# Designing a minibinder against an SRPBCC family protein

A phenylalanine in a loop is the most distinctive residue of this site on an SRPBCC family protein from Bacteroidota, where an 80-residue minibinder was placed. All structures and binding effects described here are computed estimates, and none was measured.

Target sequence: MNHAVIHITWIMLILAGCEHPSADQKKITTGTMTYPVKNISVSINRPADEVYQFASRAENFPKWVAFVRSISKQGDLWIGKTDQGDIQIKWPAPNAFGILDHEVTLANGQTVNNPMRVIANNKGCEFVFTLFWMPGRTQAEFEEDAKLVAADLQTLKETMERSE

Starting binder: DDPYDFSGDNPEEYEAVSEEFVARLLKKAEEAGKAPPNAQSIANADDEDLTRYESYGFTMEELRELRAFFKAYFEYLARQ

Computed backbone of the complex, before any changes:
């Protein structure tokens, strides 16, 4: 049986509007002000400026983000075409600090903030994505989302390290 | 004397100077048709690595000034 692509890359969190938190998530979030989180990163043997220059161009998303088939600009937003419908991406302004924090609006109208950035490390860099465990996700779903994010970051690393 | 004194009681003056240096990076990048250079990378660069930024239209004198400022700026932030 072919389940429709149920795993969405790290930039598209699946938010089921009516789902309640799993038992694991209720236990984790009781008495705290934060959702559980994974900070997922790769080290890239290229200068931070080069990685930022590539990744800051939203046009490049389909080259390393498996879920996004194509992307186009519409006003201040980017429209990504995916198997799960169109997504809207509010991309950050250019900056000197490697900040790529962006907001995704899913086809169902829900929004997700994705903290993401390039951090200089000696002559290379770290590329970091922060994945929040949103309500309505099971632990297995959250862990699968994390694997997909890690795979996309690995694709970015390989892309950057091949382009001497 | 430290040319960038971040230990004073006037954080608004400190913020204004940092905004000016960031604006220089953004302006040069826009003029060069490139994404802005990374301020942390400039702060950490030796003179040989700084030459990479000449393609944005900076002189080495300008780059050394930017490096000195951002080095002090990030050291200040780390102490807060």
């Amino acid at each position: 049986m072919n389940h429709a692509v149920i795993h969405i890359t790290w930039i598209m969190l699946i938010l089921a509007g009516c789902e309640h938190p799993s038992a694991d998530q209720k236990k984790i979030t009781t008495g705290t002000m934060t959702y559980p989180v994974k900070n997922i990163s790769v080290s890239i043997n290229r200068p931070a400026d080069e990685v930022y220059q590539f990744a800051s161009r939203a046009e490049n998303f389909p080259k390393w983000v498996a879920f996004v088939r194509s992307i186009s600009k519409q006003g201040d937003l980017w429209i990504g075409k995916t198997d799960q419908g169109d997504i809207q991406i509010k991309w950050p302004a250019p900056n000197a600090f490697g900040i790529l924090d962006h907001e995704v609006t899913l086809a169902n109208g829900q929004t997700v903030n994705n903290p993401m950035r390039v951090i200089a490390n000696n002559k290379g860099c770290e590329f970091v994505f922060t994945l929040f465990w949103m309500p309505g996700r099971t632990q297995a779903e959250f862990e699968e989302d994390a694997k997909l994010v890690a795979a996309d970051l690995q694709t970015l690393k390989e892309t950057m390290e091949r382009s001497e | 004397d430290d040319p960038y004194d971040f230990s004073g009681d006037n954080p608004e003056e400190y913020e204004a100077v940092s905004e000016e240096f960031v604006a220089r990076l953004l302006k040069k990048a826009e003029e060069a048709g490139k994404a802005p250079p990374n301020a942390q990378s400039i702060a950490n660069a030796d003179d040989e690595d700084l030459t990479r930024y000449e393609s944005y239209g900076f002189t080495m004198e300008e780059l050394r000034e930017l490096r000195a400022f951002f080095k002090a700026y990030f050291e200040y932030l780390a102490r807060q």

In the starting model, that phenylalanine, target F97, lay against binder V22, A39 and F74. Nearby, binder N38 and Y53 hydrogen-bonded to target D49, while binder D46 and D49 formed salt bridges with target K123.

## The binder's central loop and second helix

The first trial, K34L/N38L/Q40F, sent computed binding sharply down. Binder K34 had grazed target Q53, N38 had touched target A48 and D49, and Q40 had rested on target A120. The variant could not be placed reliably, so its contacts offered no explanation.

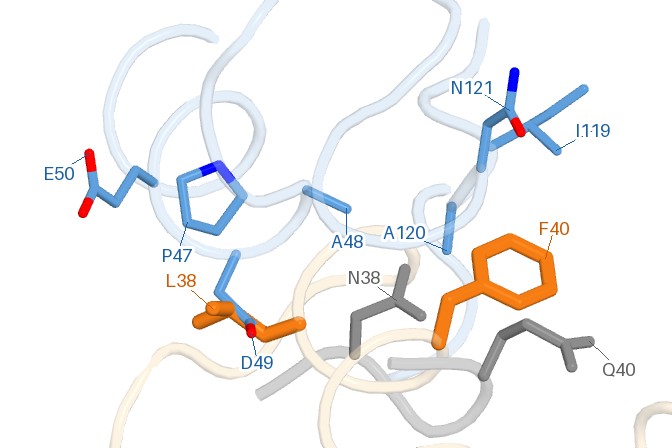
N38L and Q40F laid onto the earlier pose near target A48, D49 and A120, with old side chains gray, new ones orange and target residues blue. These views use one predicted model apiece and draw its polar contacts as dashes; a bond that most other predictions lack is treated as absent in the text.

With N38L/A39T/Q40F, predicted affinity was higher. Binder L38 kept the backbone hydrogen bond to target D49 and extended its packing to Y52, A96 and G98. T39 retained the backbone pairing with target A96 and added a hydrogen bond, presumably through its hydroxyl, while F40 spread across target F97, I119 and A120. Greater nonpolar burial probably helped, although the preceding trial showed that L38 and F40 did not suffice in every setting. All three replacements were carried forward.

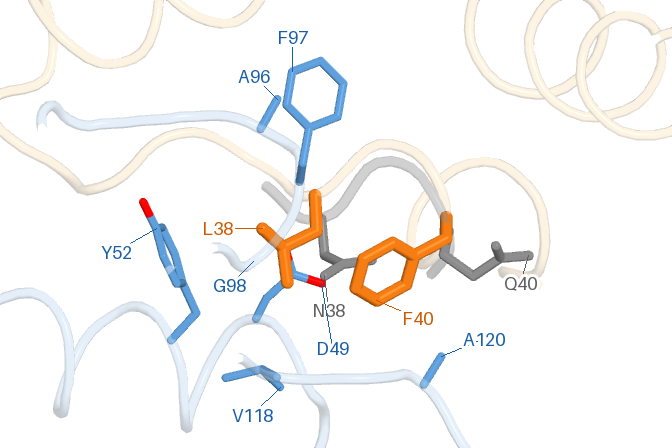
N38L and Q40F beside target D49, Y52, A96, F97 and A120.

T39L lowered computed binding relative to this new best design. Leucine preserved the backbone pairing but lacked a hydroxyl for the additional bond to target A96. Binder V22 and F40 also lost touch with target F97, and L38 with G98, suggesting that the bulkier side chain displaced its neighbours.

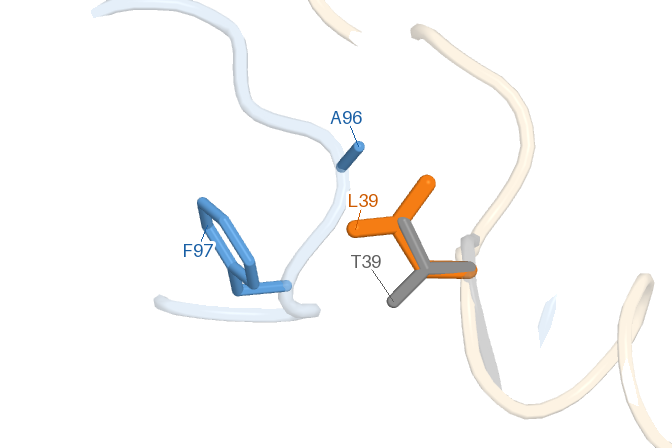
T39L beside target A96 and F97.

Predicted affinity was far lower for A35R/F40E, which had no dependable pose. Binder A35 had fitted against target Y52 and Q53, and F40 had covered nonpolar side chains. Arginine may have crowded the first site, or glutamate may have been costly to bury at the second.

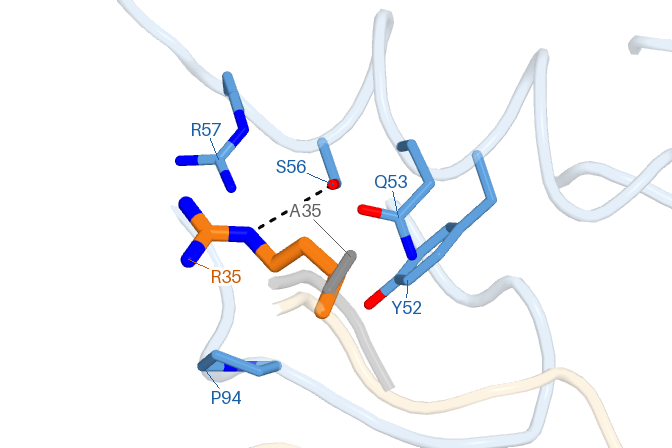
A35R near target Y52, Q53 and S56.

P36V/L38N/D49Y likewise brought a steep fall in computed binding. It removed the binder proline lying on target P94 through A96, the broadly packed leucine, and an aspartate paired with target K123. The position of the variant was uncertain, and these losses could not be separated.

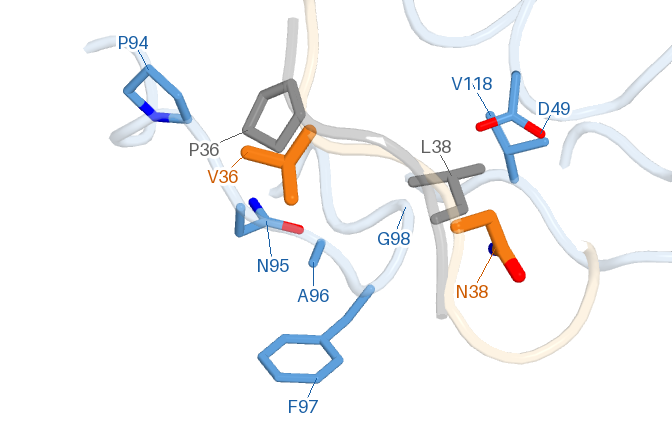
L38N and P36V laid onto the earlier pose near target D49 and P94 through G98.

## The first helix and the salt bridges

L26D alone made predicted affinity much lower. Binder L26 had packed against target N95, whereas the aspartate variant found no convincing placement. A short, charged side chain probably could not replace that packing, and it may also have weakened the binder's first helix.

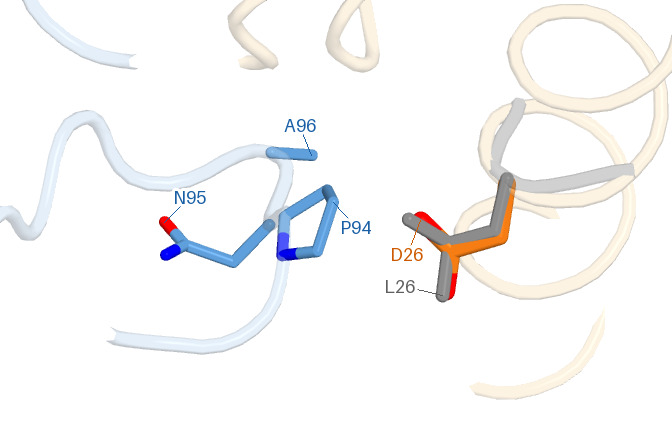
L26D near target P94, N95 and A96.

Computed binding also dropped heavily with V22F/L26E/P36K/F40N. All four original binder residues had touched the target loop between P94 and F97. Exchanging three for polar or charged residues plausibly spoiled a nonpolar surface, but no trustworthy pose emerged to confirm this.

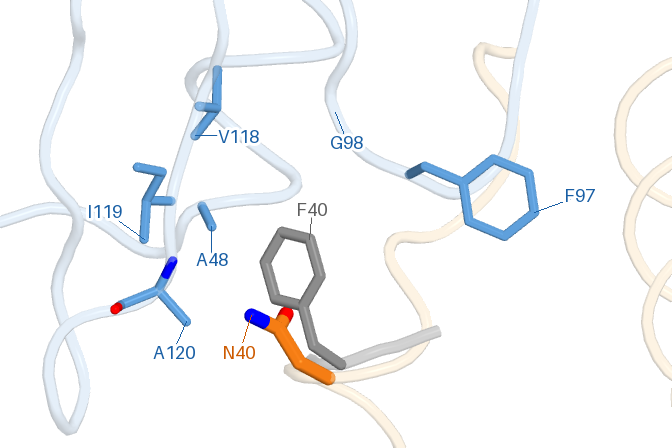
F40N laid onto the earlier pose near target F97, I119 and A120.

For V22F/D46Q, predicted affinity was again far lower. Binder F22 still reached target F97, but T39 and F40 no longer did, and L26 left target N95. Neutral Q46 gave up the salt bridge to target K123. Crowding by the new ring, the missing charge, or both could have been responsible.

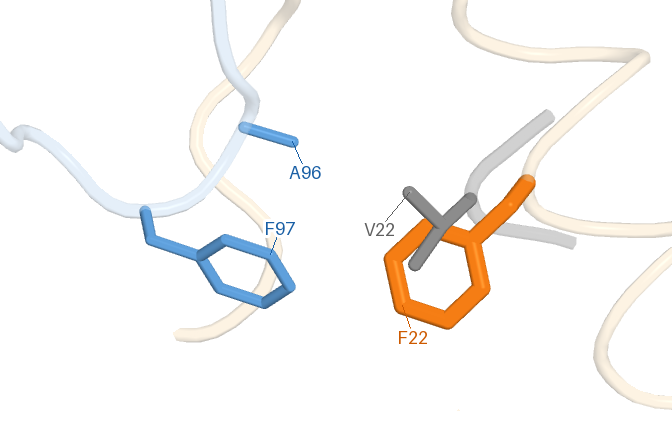
V22F beside target A96 and F97.

L26Y/F40Y/D46Q/Y53N took computed binding a long way down. Binder Y26 kept its contact with target N95 and gained a hydrogen bond to the A96 backbone, and binder Y56 bonded to target Q53. However, Y40, Q46 and N53 held no steady contacts. The new bonds apparently could not offset the losses at target F97, I119, A120, K123 and D49.

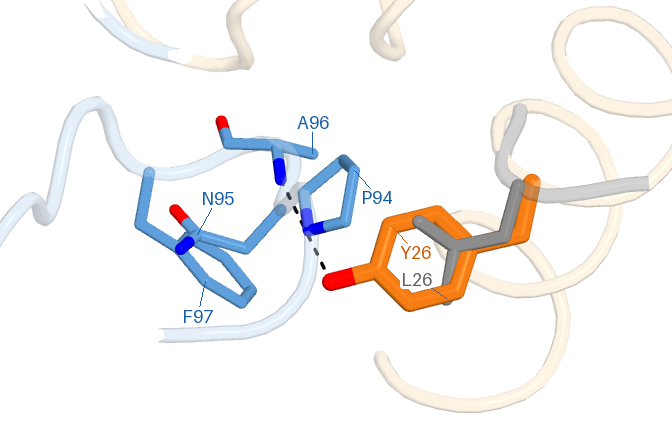
L26Y beside target P94 through F97.

## The third helix and the periphery

Y53W raised predicted affinity and was retained. Like tyrosine, the binder's tryptophan both packed on target D49 and hydrogen-bonded to it, while L38 lost its contact with target G98. The larger ring may have fitted more snugly, although the contacts themselves did not account for the gain.

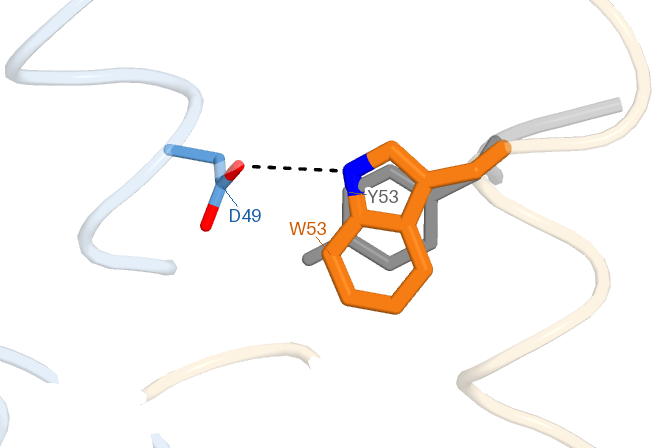
Y53W beside target D49.

Computed binding was essentially unchanged by P11G/E54L. Neither binder position engaged the target steadily before or after, and the best design so far stood.

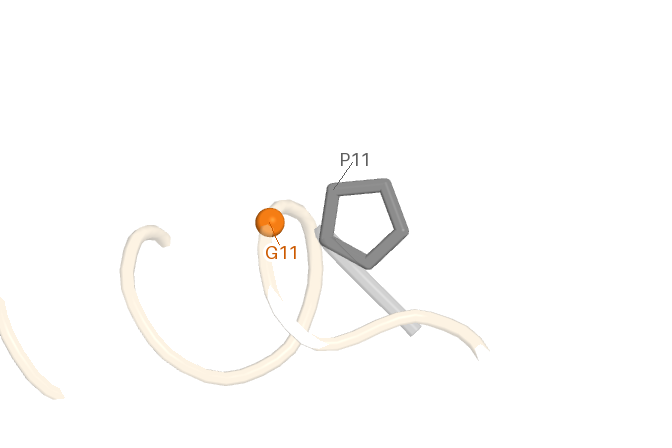
P11G, with no target residue close enough to be drawn.

With D9L/E20L/A29G/E54L, computed binding went up, and all four replacements were kept. None made a steady target contact, although binder K34 now packed on target Q53. An indirect effect on the binder's shape was possible, but the cause remained unclear.

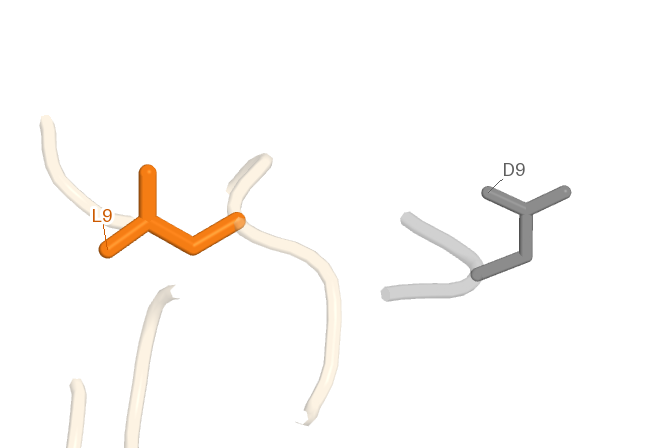
D9L, with the old binder laid onto the new pose and no target residue near enough to show.

## The flanks of the central loop

P36L/F40R left predicted affinity far below that of the best design so far, with no credible pose. Binder P36 had lain on target P94 and N95, and F40 on target A48, F97, I119 and A120. Losing proline's rigidity may have loosened the loop, and arginine, like the other polar substitutes for F40, seemed ill suited to that nonpolar patch.

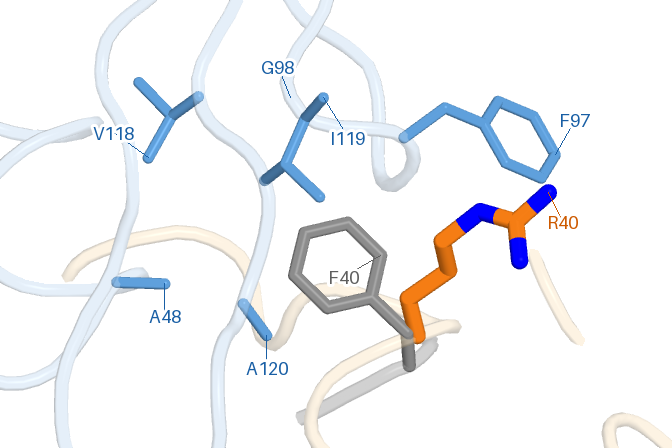
F40R near target A48, F97, I119 and A120.

A large decline in computed binding followed L26I/K34A/S41W/W53R. Binder I26 only brushed target P94, and A34 scarcely reached target Q53. W41 packed on target D49 but lacked serine's hydrogen bond, while R53 traded tryptophan's packing and hydrogen bond for a salt bridge to the same aspartate. Binder R52 also left target P47. Charge pairing, even with new contacts from binder L25 and Y56, apparently did not compensate.

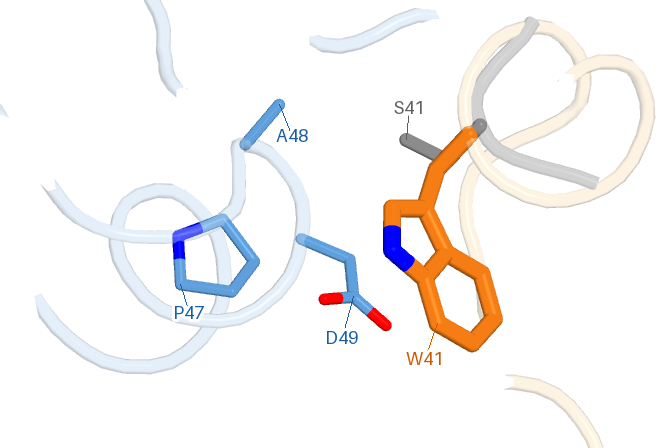
S41W beside target P47, A48 and D49.

Predicted affinity was higher with F6Y/K34L, and both were carried forward. Binder position 6 remained without steady contact, and L34 packed on target Q53 as lysine had, so the contacts left the improvement unexplained. K34L had also appeared in the first trial, which suggested that its effect depended on the surrounding sequence.

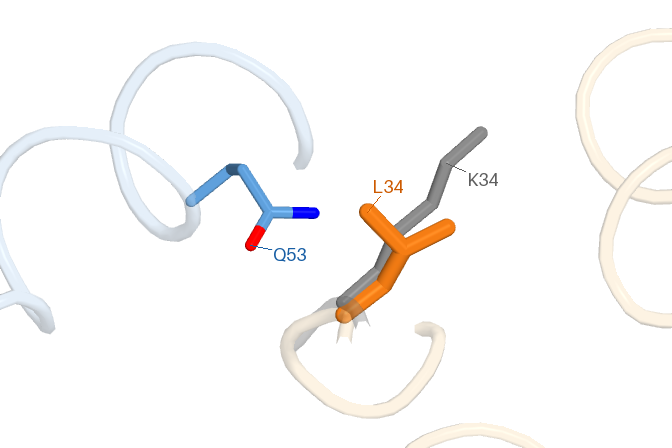
K34L beside target Q53.

## The assembled interface

This variant was the best overall, with a confidently modelled interface and a predicted affinity far higher than at the start. It carried F6Y/D9L/E20L/A29G/K34L/N38L/A39T/Q40F/Y53W/E54L.

Final binder: DDPYDYSGLNPEEYEAVSELFVARLLKKGEEAGLAPPLTFSIANADDEDLTRWLSYGFTMEELRELRAFFKAYFEYLARQ

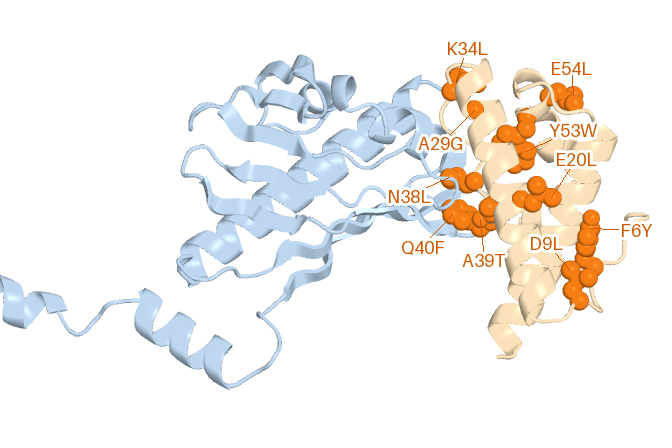
The final complex, with the target pale blue, the binder pale orange and side chains that differ from the start shown as orange spheres.

The predictions favored a largely nonpolar cover for the target loop from P94 to F97, supplied by binder V22, L26, P36 and L38, with F40 extending onto target I119 and A120. Position 39 suited a compact hydroxyl-bearing residue able to bond to the target A96 backbone. Target D49 was best served by hydrogen bonds from the backbone of binder L38, the small S41 and the aromatic W53. At the edges, the favored design kept L34 and a small A35 against target Q53, and acidic residues at binder positions 46 and 49 opposite target K123.

The clearest things to avoid, according to single replacements, were aspartate at binder position 26 and leucine at 39. Combined replacements argued, less directly, against polar or charged residues at 40, added bulk at 22, 35 or 41, and removal of P36 or the salt bridges to target K123.